Side-chain replacements in a nanobody against an Actinomycetes ester cyclase

The target was an ester cyclase from Actinomycetes: MARLVRAGELEVSGEDQAEAATYFDTEKFRFHGADGFESDFAGLTAYFASVREAFDDRAIRRGIVVAEDDHLACQTWIEGTFAREFTQSPVGPLPPNGKRVVFDLINIFRFDDRGRLVEEWVRNDSRSLLRQLGAEGS

The starting nanobody, numbered sequentially along its chain, was: QVQLVESGGGLVQAEGSLRLSCLVSGDIPDDYILGWYRQAPGKQREFVARIESDDTTDYADSVRGRFTISKDNSKKTLYLQMGSLQPEDTAVYYCRLFQGKSYWGQGTQVTVSS

Structure prediction before any mutation:
């Protein structure tokens, strides 16, 4: 659990990306996001870089955690103030709106025998997220 | 609360060895990460090594194979054995306990002369 919390903090803050990488099997890692988004470790790293570029005052929190064998599922909130262009939004580049945005997520993580992250599934409420980003009904 | 105190820094010749210690006091949870970080003049603090409560370890690529992190739970002490030291290893070394919140030591200076 501590390793998962630390890895998430580093990806959201952008601090010490060399440490962040040590929590993953960077060669085998696969990410399964909402709306058919799929990536490897490099793709996930690029996605978080786009989040850091777009949002100020970023934070990550975890809620309910359920674990079984090599899998862990948890509630996650990633928050930030939408201050600059979000190039990798769910609908492509979006201009900022200055509002506080909450990525309200359910994650499932899979770990290898050495405790490294090897697979992650993320789901969210895409309608809610797009509304917060100013991309729905405008 | 948790307090961390580093010791064992000093001046050492290139290719030499040094062992850092970090005494951890206070209430330590069952699920944690202990780590070493370093900061050279004019640079950002960077990750060196970690050891987790289950003894899982990892290292920055720059020190892998030269440094060994370990802990002694009975003495509440974190160690960093540094071998094959180079001038580029010169920095203030900090220990850290992470349990959702970070606790940092004051740092200990390591200087490697050529």
């Amino acid at each position: 659990m501590a390793r998962l919390v630390r890895a998430g903090e580093l990806e959201v803050s952008g601090e010490d990306q060399a440490e962040a990488a040590t929590y993953f099997d960077t060669e085998k890692f696969r990410f399964h996001g909402a709306d058919g988004f799929e990536s490897d470790f490099a793709g996930l790293t690029a996605y978080f870089a786009s989040v850091r570029e777009a949002f100020d005052d970023r934070a990550i929190r975890r809620g309910i955690v359920v674990a079984e064998d090599d899998h862990l599922a948890c509630q996650t909130w990633i928050e930030g103030t939408f201050a600059r262009e979000f190039t990798q939004s769910p609908v492509g580049p979006l201009p900022p709106n200055g509002k506080r945005v909450v990525f309200d997520l359910i994650n499932i993580f899979r770990f290898d025998d050495r405790g490294r992250l090897v697979e992650e599934w993320v789901r969210n409420d895409s309608r809610s997220l797009l509304r917060q980003l100013g991309a729905e009904g405008s | 609360q948790v307090q961390l105190v580093e010791s064992g820094g000093g001046l050492v010749q290139a290719e030499g060895s040094l062992r850092l210690s970090c005494l951890v006091s206070g209430d330590i949870p069952d699920d944690y990460i202990l780590g070493w970080y370093r900061q050279a003049p004019g640079k950002q603090r960077e990750f060196v090594a970690r050891i987790e409560s289950d003894d899982t370890t990892d290292y920055a690529d720059s020190v892998r194979g030269r440094f060994t992190i370990s802990k002694d739970n009975s003495k509440k002490t974190l160690y960093l054995q540094m071998g094959s030291l180079q001038p580029e290893d010169t920095a203030v070394y900090y220990c850290r306990l992470f349990q959702g919140k970070s606790y940092w030591g004051q740092g200990t200076q390591v200087t490697v002369s050529s």

All structures and outcomes here were computed, with the effect of each replacement inferred from a predicted complex and never measured.

Carrying D31H, the binder was predicted to bind far worse than the starting design, which remained the reference. In CDR1, D31 had rested against target A2 and hydrogen-bonded to its backbone. The histidine candidate could not be placed reliably, possibly because a small carboxylate suits the exposed backbone at the start of a helix better than a ring does.

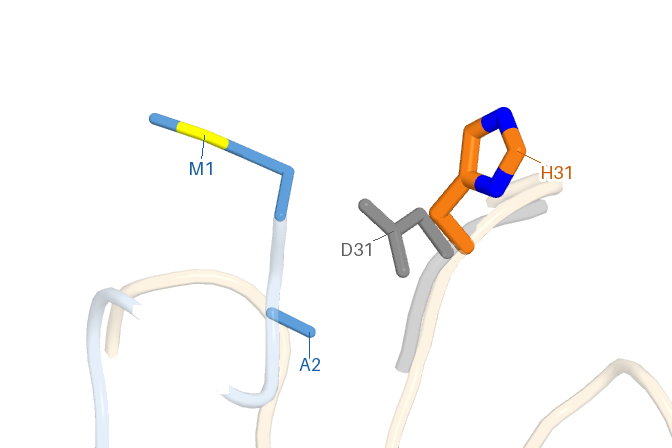
D31H beside target M1 and A2, with the old side chain in gray, the new one in orange and target residues in blue. These views use one predicted model apiece and draw its polar contacts as dashes; a bond that most other predictions lack is treated as absent in the text.

Where T56F was made, predicted affinity slipped. T56, in CDR2, had only grazed target R3 and R114, whereas phenylalanine lay against R114. The added contact did not explain the decline in this background, and the reference stood.

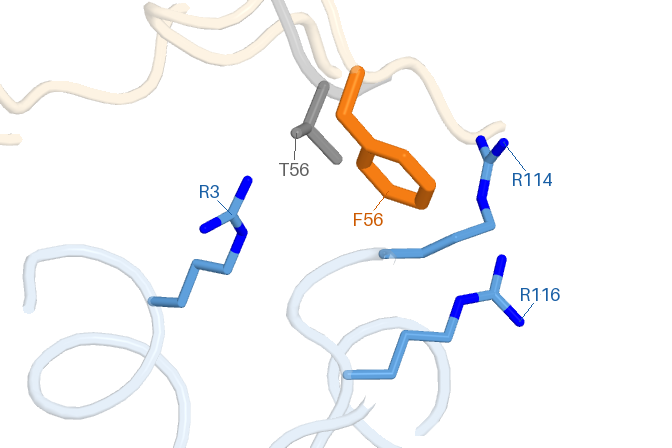
T56F with target R3, R114 and R116.

Against the target, the form with D31T and R96K performed far worse than the reference in the prediction. D31 had held the backbone of target A2, while R96 in CDR3 had paired with target E19 and pressed against target R6. No dependable complex emerged, and this candidate alone could not separate the two effects.

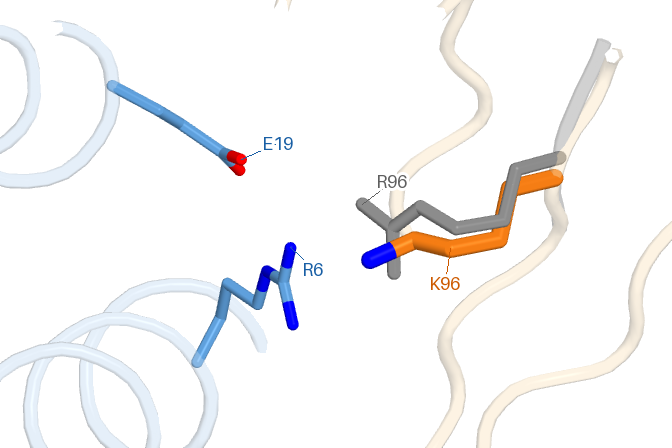
R96K, one of the paired replacements, with target R6 and E19.

Under R96K alone, predicted affinity moved upward, and this candidate became the reference. Lysine stayed near the like charge of target R6 but gave up both the packing against it and the salt bridge to target E19. Binder D31 also gained contact with target M1. Less crowding between positive side chains may have outweighed the lost bridge. The result pointed to D31T as the harmful half of the preceding pair.

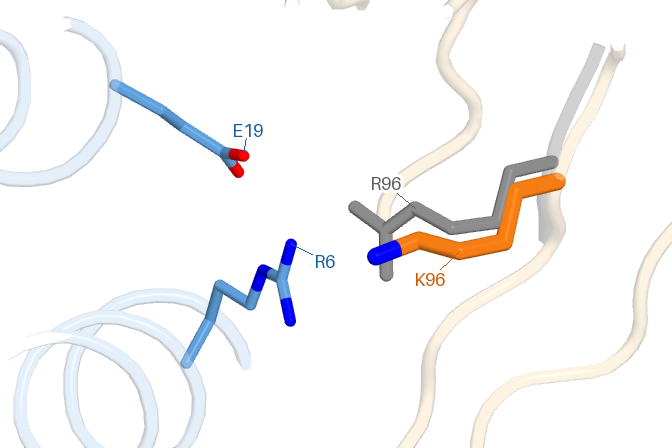
R96K with target R6 and E19.

Carrying K96V, the binder was expected to bind far worse than the reference. Valine removed the positive charge near target R6, yet left no trustworthy binding arrangement. A long, positive side chain may matter here, perhaps because acidic target E19 is nearby.

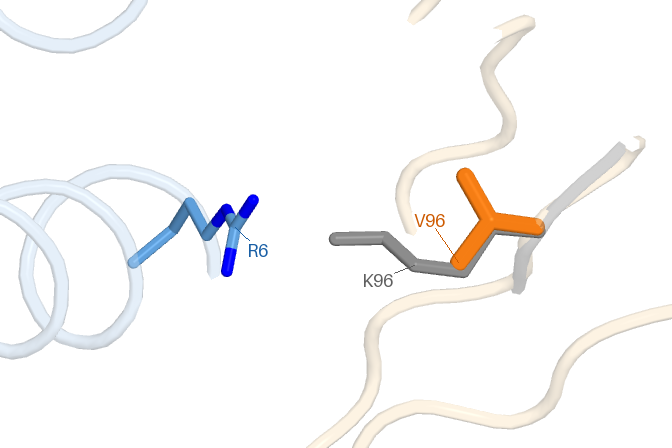
K96V laid onto the earlier design's pose, with target R6.

Where D54E was made in CDR2, modelled affinity fell. D54 had formed a salt bridge with target R3, but glutamate found no lasting partner. Binder D31 and E52 also lost their packing on target M1 and R3, respectively. With the charge unchanged, the extra length was the likely problem.

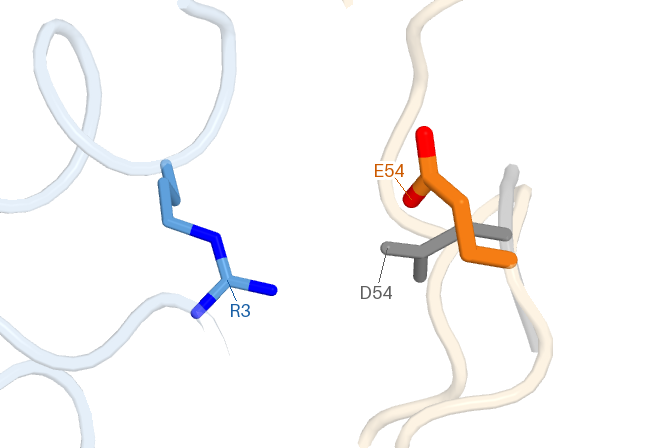
D54E with target R3.

The R50N form was predicted to perform far worse against the target than the reference. R50, in CDR2, had hydrogen-bonded to the backbone and side chain of target T22 and leaned on target Y23. With asparagine the binder's placement became uncertain, suggesting that the short amide could not maintain those contacts.

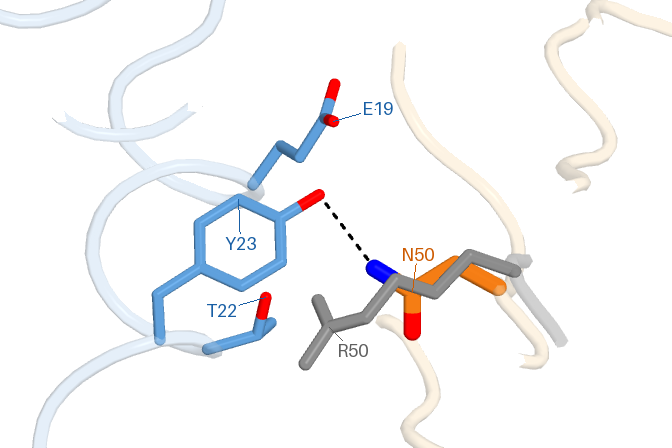
R50N with target E19, T22 and Y23.

Under D54M, computed affinity moved downward. Uncharged methionine lost the salt bridge to target R3 and made no stable contact in its place, while binder R50 now sat near the like charge of R3. As with glutamate, the decline accompanied the loss of that bridge.

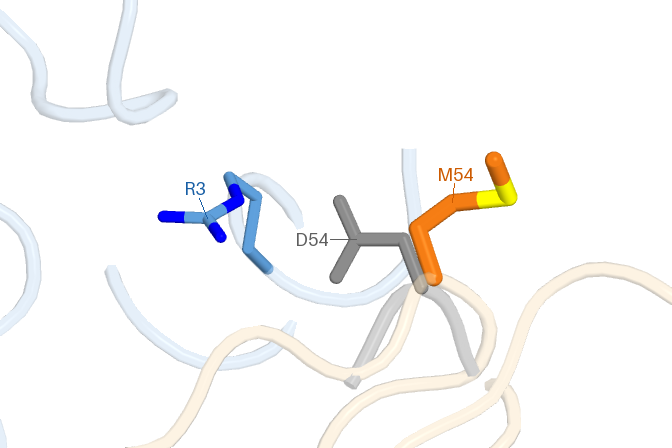
D54M with target R3.

Carrying R50H and E52D in CDR2, the binder was predicted to bind better than the reference, and both replacements were kept alongside K96. H50 retained a hydrogen bond to target T22 and contact with target Y23, though not the backbone bond. D52 kept the salt bridge to target R3 without glutamate's packing. Around them, binder F47 gained contact with T22, binder D58 took over from D54 in pairing with R3, and binder Y37 lost a hydrogen bond to target R6. Neither replacement could be credited alone.

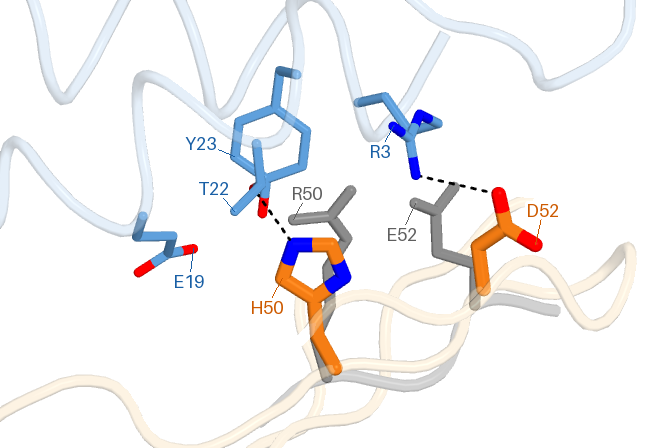
R50H and E52D with target R3, E19, T22 and Y23.

Where D31N and D58H were made together, predicted affinity dropped steeply. D31 had hydrogen-bonded to the backbone of target M1 and A2, and D58 in CDR2 had paired with target R3 and R116 while touching T22. The candidate had no reliable placement. Losing two negative charges against an arginine-rich surface was a plausible cause, though their shares were unknown.

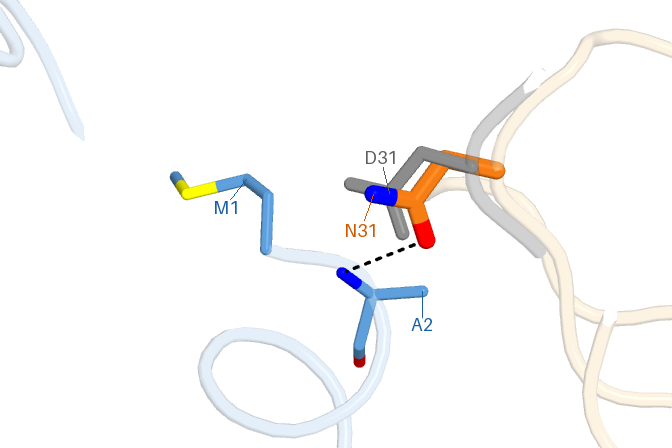
D31N, one of the paired replacements, with target M1 and A2.

Against the target, the modelled F98D form performed far worse than the reference. The CDR3 ring had covered target V5, R6 and E9 along a helix. Aspartate lost that packing and sat near target E19, probably adding repulsion. The backbone hydrogen bond from binder F47 to target D16 also disappeared, as did the bridge from binder D58 to target R3.

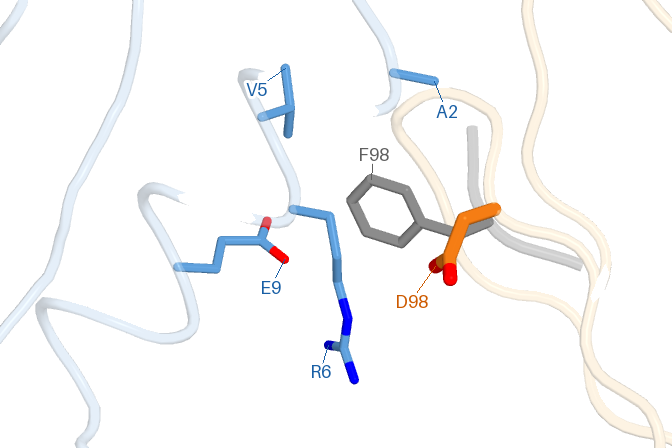
F98D with target A2, V5, R6 and E9.

Under T56G, expected affinity hardly moved, and the reference was retained. Threonine had only brushed target R3 and R114, and glycine made no persistent contact, so the threonine side chain apparently contributed little.

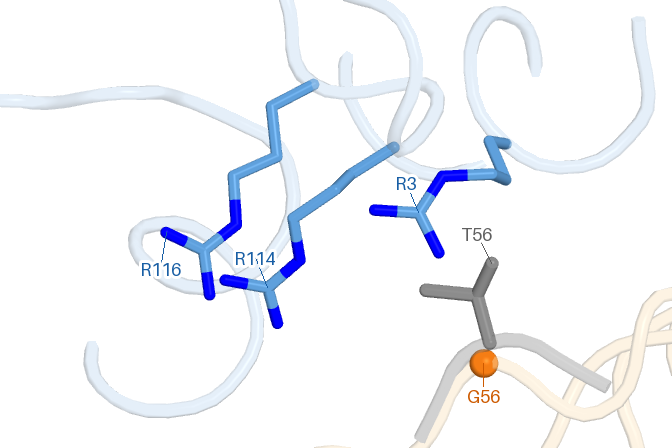
T56G with target R3, R114 and R116.

Carrying I33E and T57Y, the binder was predicted to bind far worse than the reference. I33, in CDR1, had nestled among target A2, R3, R6 and Y23, while T57, in CDR2, had skimmed target R114 and R116. No convincing complex formed. Burying a charge in place of isoleucine seemed the likelier cause, but the tyrosine could not be excluded.

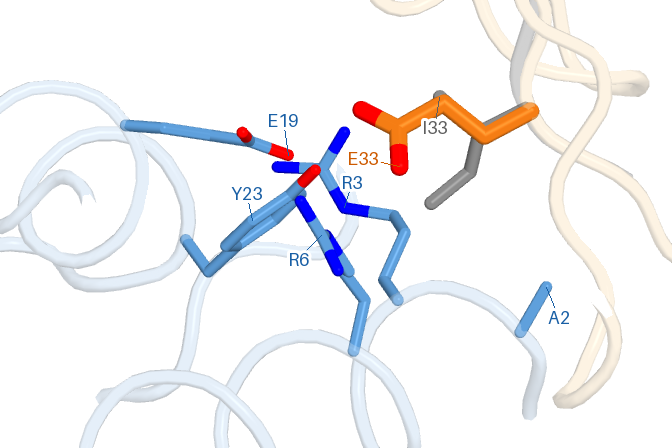
I33E laid onto the earlier design's pose, with target A2, R3, R6, E19 and Y23.

Where H50W and D58L were made, computed affinity fell sharply. Tryptophan preserved histidine's contacts with target T22 and Y23 and also reached target R3. Leucine still touched T22 but lost the salt bridges to target R3 and R116. Binder R45 gained a bridge to target D16, while hydrogen bonds from binder D31 to target M1 and from binder F47 to D16 vanished. Added bulk, lost charge or both may have shifted the fit.

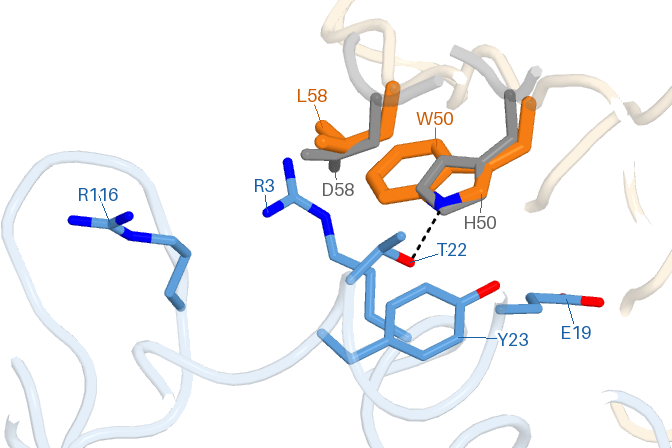
H50W and D58L with target R3, E19, T22, Y23 and R116.

The Y32Q form performed far worse than the reference in the prediction. Both tyrosine and glutamine at this CDR1 position made only glancing contact with target A2, so the contacts did not explain the loss. The ring might have supported the loop that presents binder D31 and I33.

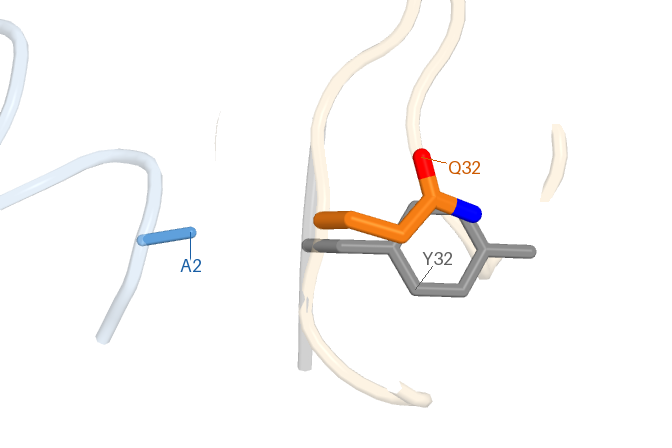
Y32Q with target A2.

Under T56F, now on the reference containing H50, D52 and K96, predicted affinity moved upward, and the replacement was kept. Threonine's faint contacts again gave way to a ring against target R114, a pairing that can offer cation–π attraction. Binder D58 lost its bridges to target R3 and R116. The same R114 contact had accompanied a decline in the starting design, so its value apparently depended on the intervening replacements.

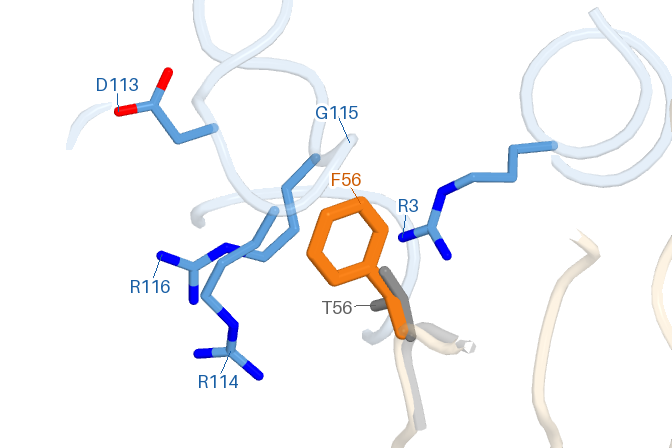
T56F with target R3, D113, R114, G115 and R116.

The best design combined R50H, E52D, T56F and R96K, had a confidently modelled interface, and was predicted to bind far better than the start: QVQLVESGGGLVQAEGSLRLSCLVSGDIPDDYILGWYRQAPGKQREFVAHIDSDDFTDYADSVRGRFTISKDNSKKTLYLQMGSLQPEDTAVYYCKLFQGKSYWGQGTQVTVSS

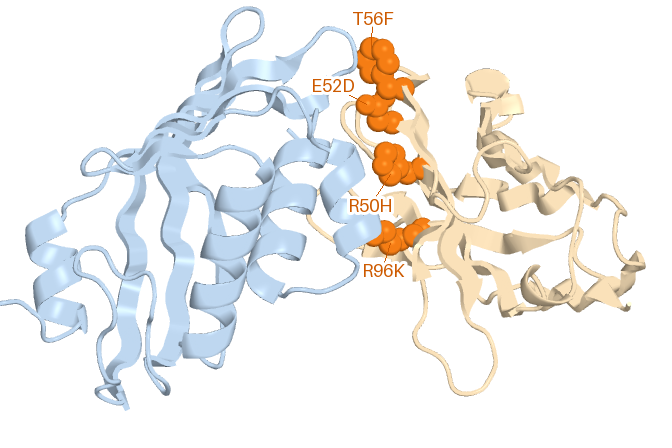
The whole final complex, with the target in pale blue, the binder in pale orange and side chains that differ from the start as orange spheres.

Along the target's first helix, the predictions favored a binder with aspartate at 31 for the backbone of M1 and A2, a short acid at 52 for R3, and an aromatic ring at 98 across V5, R6 and E9. Hydrophobic binder I33 lay between that helix and target Y23. On the next helix, binder H50, adopted together with D52, offered a hydrogen bond to target T22 and packing against Y23, while the untested framework residues Y37 and F47 held target E19 and its surroundings. Lysine was preferred at binder position 96, and phenylalanine at 56 helped against target R114 only in the later background.

The predictions disfavored replacing binder D31 or Y32, putting an acid at 98, and shortening 96 to valine or 50 to asparagine. Aspartate at 54 beat both longer alternatives while it bridged to target R3. Paired replacements that charged binder position 33 or removed the acid at 58 also fared badly, although D58 made no salt bridge in the best design.